The starting design is a 123-residue nanobody that sits against the strands and loops of its target, a GAF domain-containing protein from Phyllobacteriaceae. Every structure here, and every verdict on whether a change strengthens, weakens or preserves binding, is computed rather than measured.

Target: MTMKLSGHDVDLDEPATVYEDRFTPGLFFSHLSQAIRYVACIPIGKQSGSVSIVSQSGLQFGVAEINVLHDHLLRSRAAKANPTAF

Starting design: QVKLEESGGGSVQAGGSLRLSCAASGHLPRYYDMGWFRQVPGKEREGVARIATRTGVTWYADSVRDRFTISQDNAKNTVYLQMNSLKLEDTAIYYCTLLWLATPENPEPYLVWGQGTQVTVSS

In silico complex, binder last:
Amino acid sequence: MTMKLSGHDVDLDEPATVYEDRFTPGLFFSHLSQAIRYVACIPIGKQSGSVSIVSQSGLQFGVAEINVLHDHLLRSRAAKANPTAF
Amino acid sequence: QVKLEESGGGSVQAGGSLRLSCAASGHLPRYYDMGWFRQVPGKEREGVARIATRTGVTWYADSVRDRFTISQDNAKNTVYLQMNSLKLEDTAIYYCTLLWLATPENPEPYLVWGQGTQVTVSS
Repeated sequence: MTMKLSGHDVDLDEPATVYEDRFTPGLFFSHLSQAIRYVACIPIGKQSGSVSIVSQSGLQFGVAEINVLHDHLLRSRAAKANPTAF
Repeated sequence: QVKLEESGGGSVQAGGSLRLSCAASGHLPRYYDMGWFRQVPGKEREGVARIATRTGVTWYADSVRDRFTISQDNAKNTVYLQMNSLKLEDTAIYYCTLLWLATPENPEPYLVWGQGTQVTVSS
């Protein structure tokens, strides 16, 4: 599944790594969508302001981009759950 | 069973340059990044620079940004730290680090450390 963000094609199925801080070990996910959901589930009081996701293709996503991508994932799931809806 | 071999440390006057090298060998994991930490005696180790070896994406501590550059030669499993415009406060033991990434199958990441190389900056 792909979408555009800031003029880039984003492949939500490619591998990606979550970096909760610049110098802590990362957490690898087989799919960027999984990495996005993981970060979105971190309680706001526990989330580092420097959290980022790096896709295998080399795109970097900060908190603002992760929130946009997560909103897209939520709308995509809602559309699939109600195929007869607009 | 991962080994890290640092080289390139030494003494230099303020404003000078040094280049550190770190070669990784042994049973390298499938998913890892490499980087550099440093330690001043009596203080905790701090991150300096990191490179995601699969993507080439880099990170730097704010104190070294625009002065230090991390790079890699994937054919040699080697990373380099070019240190320019060195300051007295850059004096430290520099440690090469290999960072094993966590995965769903192996959720506990860990770091492998080199033996450290001394960098001394004098006025």

Numbering is sequential along each chain, with no antibody scheme applied. The binder gathers around the target loop running from R22 to G26. From the framework, F37 rests on target F23, while D62 forms a salt bridge and the Y60 backbone a hydrogen bond with target R22. In CDR1, D33 hydrogen-bonds to target Y19 and Y31 lies against target F28. CDR2 reaches the loop through R50 and W59 and also covers target V54 and Q56. CDR3 follows the target from P25 to F28, with binder A102 making backbone-to-backbone hydrogen bonds to G26 and F28. Each trial alters the reference, meaning the best design so far, and is compared with it.

Trial 1 is L101V, in CDR3: a large predicted improvement on the starting design. The leucine touches target T17 and G26, whereas the valine keeps G26 and trades T17 for F28. Valine is shorter, branches at its beta carbon and favors an extended backbone, so it may fit more comfortably where neighboring A102 pairs with the target's main chain. The variant becomes the reference.

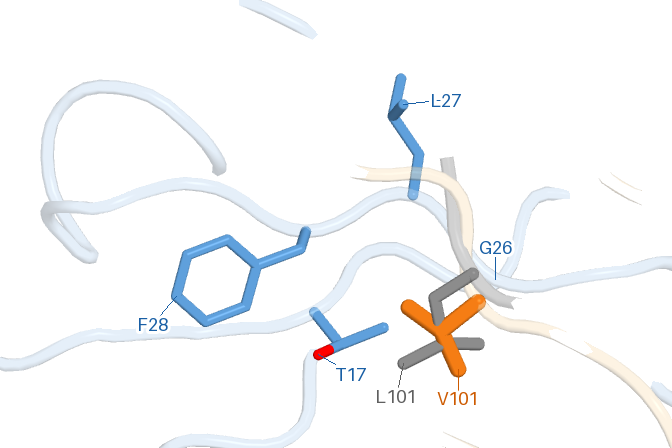
L101V beside target T17, G26, L27 and F28, with the old side chain in gray, the new one in orange and the target's residues in blue. The close-ups each come from a single predicted structure, whose polar contacts are dashed; a bond that most other predictions lack is treated as absent in the text.

Trial 2, Y31R in CDR1 with P109S in CDR3, is worth a look because it improves modelled binding. Both positions keep their partners, 31 on target F28 and 109 on target P25, and the unchanged binder P104 gains a contact with target F29. Arginine can lie along an aromatic ring, and serine frees a backbone that proline restrains, perhaps letting CDR3 settle differently. Either substitution could be responsible, and both are carried forward.

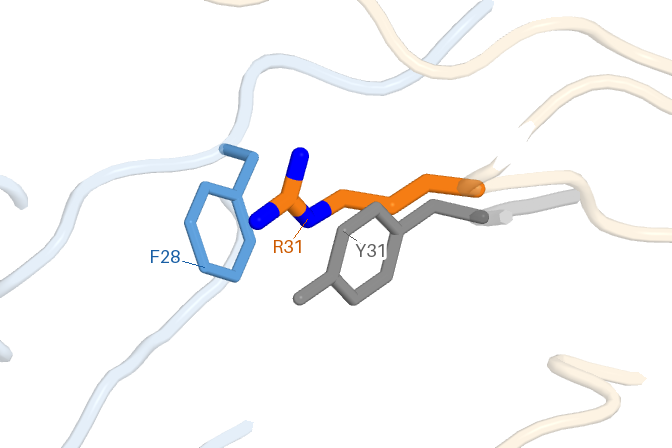
Y31R next to target F28.

The P107R and E108R mutant of trial 3 is expected to bind about as well as the reference does. Neither of these CDR3 residues has a lasting target contact beforehand. Afterward R107 leans on target L27, while R108 still has no regular partner. An added contact and a considerable shift toward positive charge bring no evident benefit in this setting, so the reference stands.

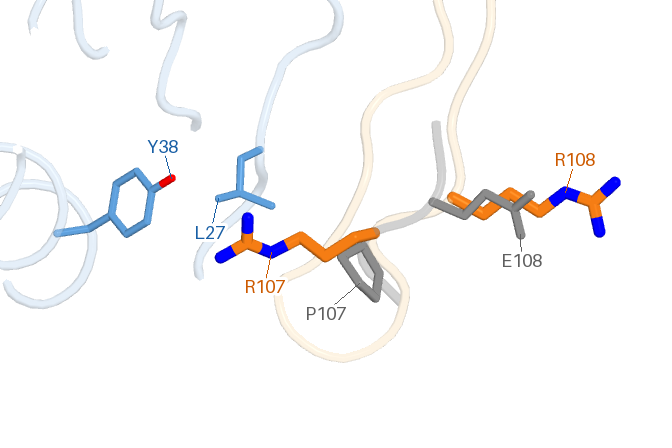
P107R and E108R with target L27 and Y38.

With R50I in CDR2 and W100K in CDR3, the binder of trial 4 is predicted to bind far worse. In the reference, R50 lies against target Y19 and F23 and hydrogen-bonds to the backbone of target R22 and T24, while W100 only grazes target P25 and G26. Isoleucine cannot supply those hydrogen bonds, and lysine puts a charge where a large ring was. The variant cannot be placed reliably on the target, so its contacts are unknown, and this trial alone cannot divide the blame. It is set aside.

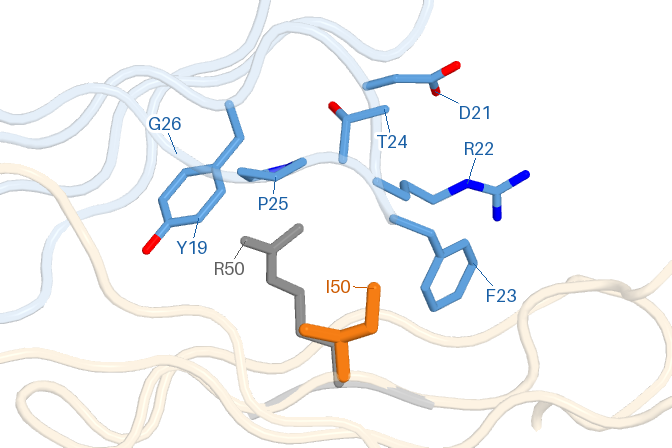
R50I laid onto the earlier design's pose, near target Y19, R22, F23 and T24.

Relative to the reference, R50I alone, in trial 5, seems to strongly disfavor complex formation in the model. Again no trustworthy arrangement emerges, so W100K is not needed to produce the loss. A reasonable inference is that this reference relies on the arginine's hold on the target loop, and that a shorter, nonpolar side chain does not by itself make up for it. The reference keeps R50.

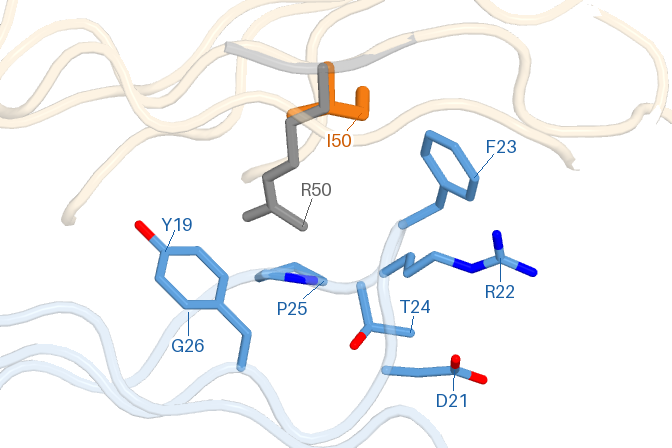
R50I superimposed on the earlier design's pose, with target Y19 and the stretch from D21 to G26.

By the calculations, trial 6, which combines T55D, V101D, P104S and S109N, appears to compromise binding severely. In the reference, T55 meets target V54 and Q56, V101 now spans target G26, L27 and F28, P104 touches target F29, and S109 touches target P25. The variant gives no dependable complex and is dropped. Taking a carboxylate out of water is costly, so the aspartates facing largely nonpolar surfaces are natural suspects, although none of the substitutions is isolated.

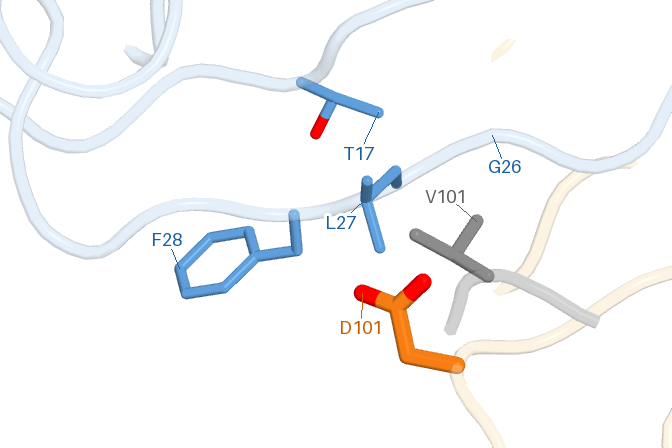
V101D laid onto the earlier design's pose, among target T17, G26, L27 and F28.

Trial 7 is W100Y: essentially no predicted change from the reference. Tyrosine brushes target P25 and G26 as lightly as tryptophan does. This side chain seems to contribute little directly to the interface, which would explain why one aromatic ring can stand in for another. W100 stays.

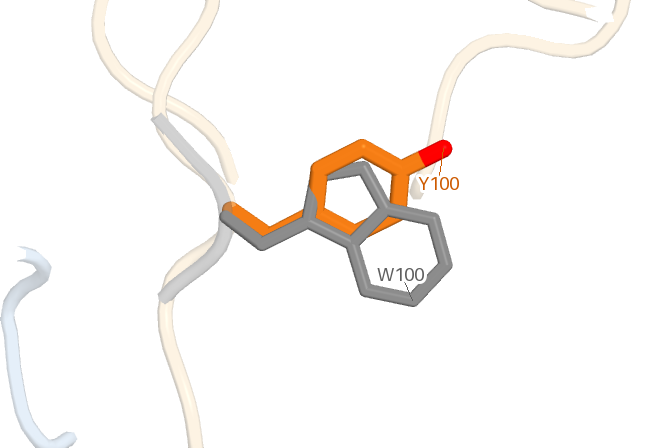
W100Y, with no target residue near enough to be drawn.

Trial 8 pairs V101T with P104A, and is of interest because it hardly moves computed binding. Threonine has nearly the shape of valine and keeps the contacts with target G26, L27 and F28. Alanine loses the proline's contact with target F29, while binder L99 settles onto target T24 and P25. These shifts may offset each other, or each may be minor. Position 101 appears to accept a hydroxyl on a small branched side chain, but the reference is unchanged.

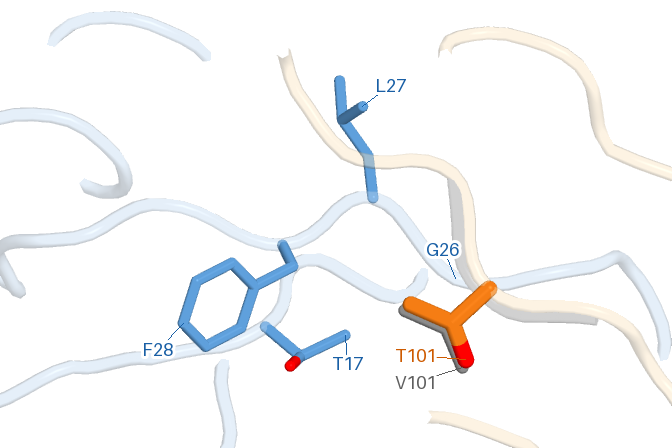
V101T beside target T17, G26, L27 and F28.

The L99E mutant of trial 9 should, by prediction, bind far less avidly than the reference. This CDR3 leucine only skims target F23, T24 and P25, yet with glutamate there is no credible bound structure. Lost packing hardly explains so large an effect. Possibly the charge is poorly solvated so close to the target loop, or it disturbs the base of CDR3. A light contact does not make a position free to vary, and L99 is retained.

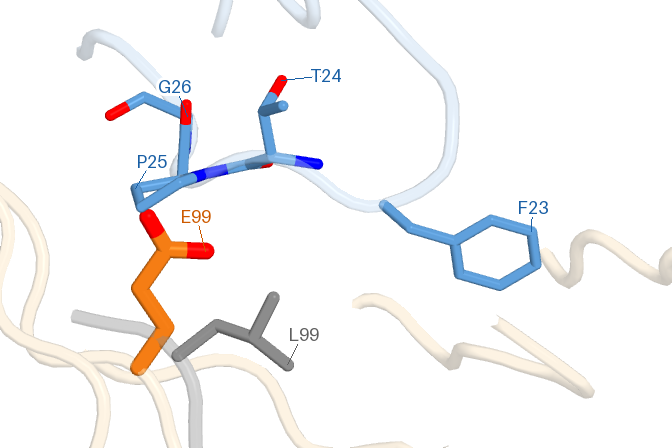
L99E overlaid on the earlier design's pose, by target F23, T24, P25 and G26.

With V57K in place, in trial 10, the binder is expected to bind much more weakly. The CDR2 valine sits against target V54 and G58, both in strands, whereas the lysine variant has no reliable placement. Because glycine lacks a side chain, this patch lets a compact nonpolar residue come close, and it probably accommodates a long, charged one poorly. The reference keeps V57.

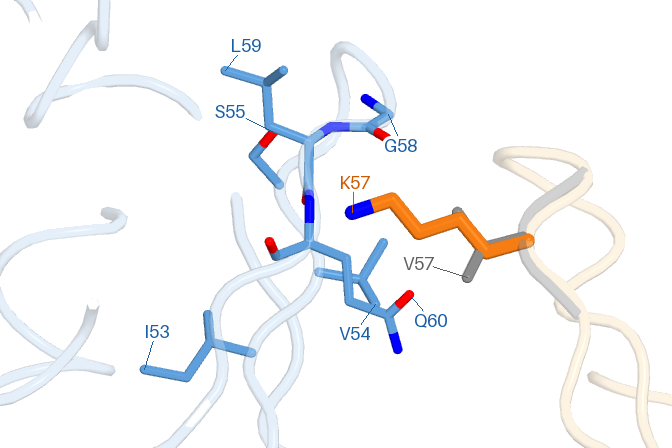
V57K laid onto the earlier design's pose, facing target V54, S55, G58 and Q60.

Compared with the reference, R50G in trial 11 seems to make the modelled complex far less favorable. Glycine removes both the packing on target Y19 and F23 and the side-chain hydrogen bonds to the loop backbone, and it may loosen the binder's own strand too. No convincing complex is found. As in trial 5, replacing the arginine with nothing else changed is costly, and the substitution is discarded.

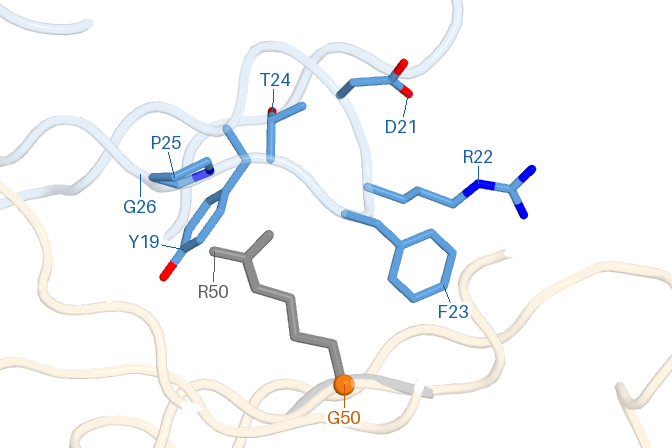
R50G on the earlier design's pose, near target Y19, R22, F23 and T24.

As computed, T103V in trial 12 appears to weaken binding sharply. The CDR3 threonine rests on target F28, and the valine variant cannot be positioned with confidence. The contacts do not explain this, since valine is about the same size and ought to suit a phenyl ring. The hydroxyl may help shape CDR3 or face water, but that is conjecture. T103 remains.

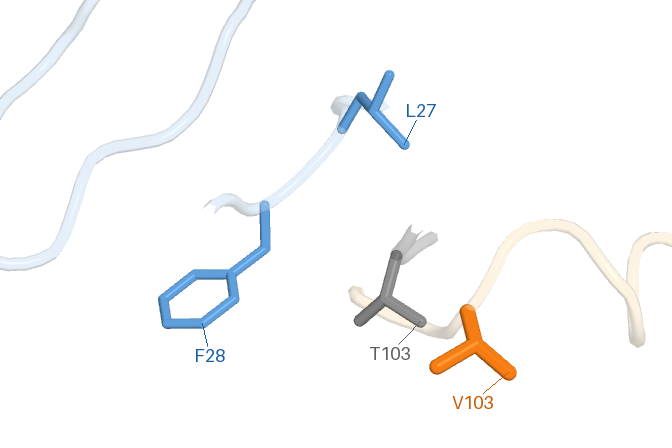
T103V superimposed on the earlier design's pose, with target L27 and F28.

Trial 13 brings together R50I, W100K, P107R and E108R: a predicted improvement on the reference. I50 keeps the contact with target F23 but gives up target Y19 and the hydrogen bonds to the loop backbone. K100 just brushes target P25 and G26, as the tryptophan did. R107 gains target L27, position 108 still has no steady partner, and binder L99 closes onto target T24 and P25.

These are the neutral pair of trial 3 and the very damaging pair of trial 4, made on the same reference, so their effects clearly do not add. Perhaps the altered CDR3 seats itself in a way that makes the R50 hydrogen bonds dispensable, although the contacts do not establish a mechanism. No single substitution can take the credit, and all four pass into the new reference.

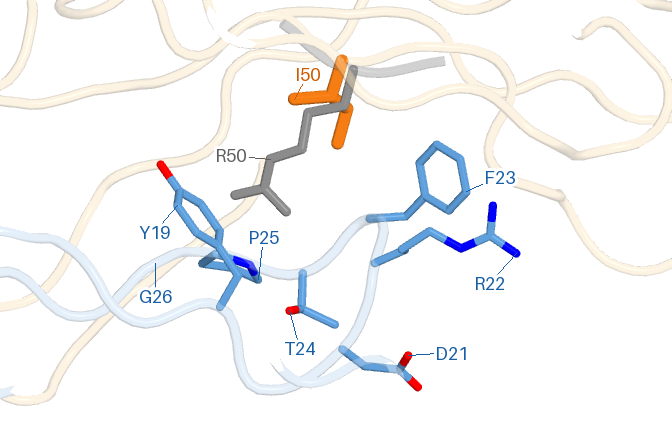
R50I with target Y19, R22, F23 and T24.

R107Y, in trial 14, deserves attention because it greatly impairs predicted binding. The arginine lies against target L27, and with tyrosine no reliable complex is obtained. An aromatic ring would ordinarily suit a leucine, so nonpolar contact is probably not the whole story. This reference may need the arginine's charge or flexibility, or the ring may simply not fit. R107 is kept.

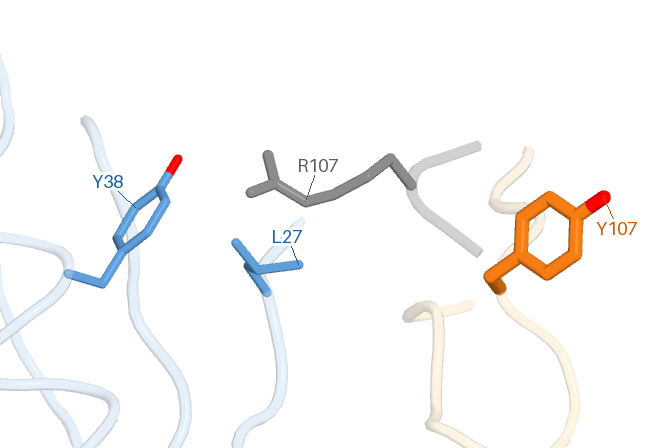
R107Y laid onto the earlier design's pose, near target L27 and Y38.

The mutant of trial 15, carrying A52V, A102L, R107W and S109R, is predicted to bind far less tightly than the reference. Beforehand, A52 in CDR2 scarcely reaches target Y19, A102 pairs with the backbone of target G26 and F28, R107 meets target L27, and S109 meets target P25. The variant's contacts cannot be read with any confidence. Every substitution adds bulk, so crowding is plausible, and tryptophan at 107 echoes the aromatic substitution of trial 14. The cause cannot be assigned to one position, and none of the four is adopted.

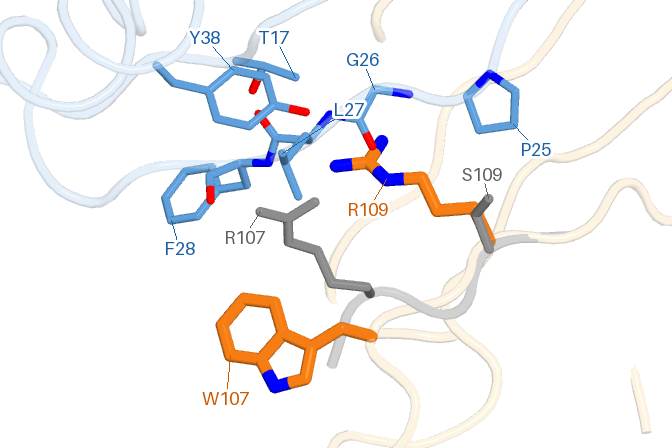
S109R and R107W on the earlier design's pose, with target P25, G26, L27, F28 and Y38.

With L99Y and R107N in place, the modelled binder of trial 16 plausibly binds worse. Tyrosine keeps the leucine's contacts with target T24 and P25 and adds target F23. The shorter asparagine, however, barely reaches target L27, and binder V101 loses L27 as well. The weaker hold on that residue may outweigh the added contact, or the larger ring at 99 may push CDR3 out of position. The reference holds.

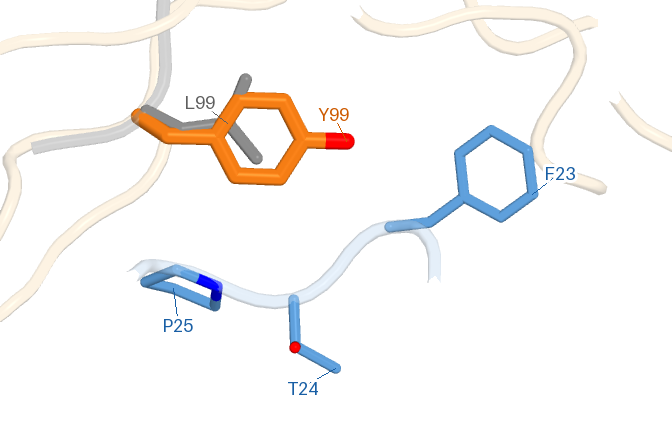
L99Y beside target F23, T24 and P25.

Relative to the reference, D33I with L99F, in trial 17, is computed to strongly disfavor complex formation. D33 both touches and hydrogen-bonds to target Y19, and L99 rests on target T24 and P25. The variant yields no dependable structure and is not kept. Isoleucine cannot make that hydrogen bond, which may matter more now that position 50 no longer touches Y19. Phenylalanine may also crowd the target loop, and the two effects cannot be separated.

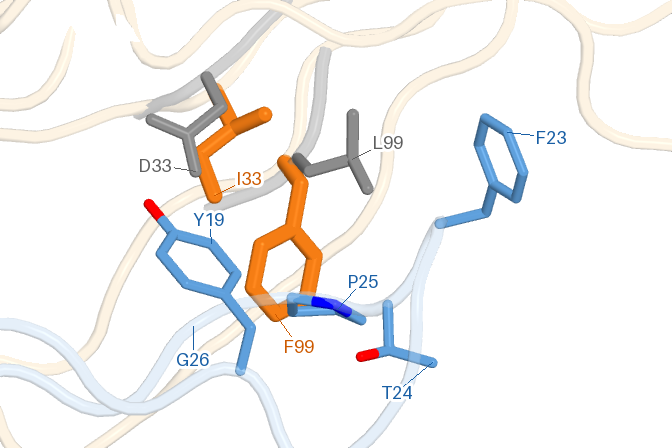
L99F and D33I overlaid on the earlier design's pose, with target Y19, F23, T24 and P25.

The best design overall is that of trial 13, which carries Y31R, R50I, W100K, L101V, P107R, E108R and P109S. It is predicted to bind far better than the starting design, and its interface is modelled with confidence.

Final design: QVKLEESGGGSVQAGGSLRLSCAASGHLPRRYDMGWFRQVPGKEREGVAIIATRTGVTWYADSVRDRFTISQDNAKNTVYLQMNSLKLEDTAIYYCTLLKVATPENRRSYLVWGQGTQVTVSS

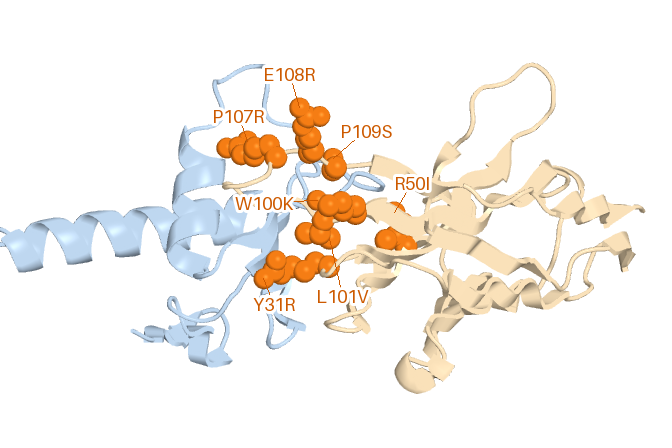
The whole final complex, with the target in pale blue, the binder in pale orange and the side chains that differ from the start as orange spheres.

For this target, the predictions favor a CDR3 that lies closely along P25 to F29, with binder A102 pairing backbone to backbone. The clearest single gain comes from a small, branched side chain at binder position 101: valine does much better than leucine, and threonine appears tolerable. Nearby, the favored binder residues are leucine at 99, threonine at 103 and, in the final setting, arginine at 107 against target L27. Binder R31 on target F28 and S109 on target P25 help when introduced together.

On the target's V54 patch, the predictions favor compact, nonpolar valine at binder position 57. The best design also preserves binder D33 on target Y19, F37 on target F23, and W59, Y60 and D62 around target R22, though none of these is varied alone. Binder position 50 favors arginine unless isoleucine arrives along with K100, R107 and R108.

The changes to avoid, as modelled, are glutamate at binder position 99, lysine at 57, valine at 103, tyrosine at 107, and isoleucine or glycine alone at 50. Aspartates at 55 and 101, aromatic rings at 99, extra bulk at 102 and the loss of D33 are also suspect, with less certainty because each appears only alongside other substitutions.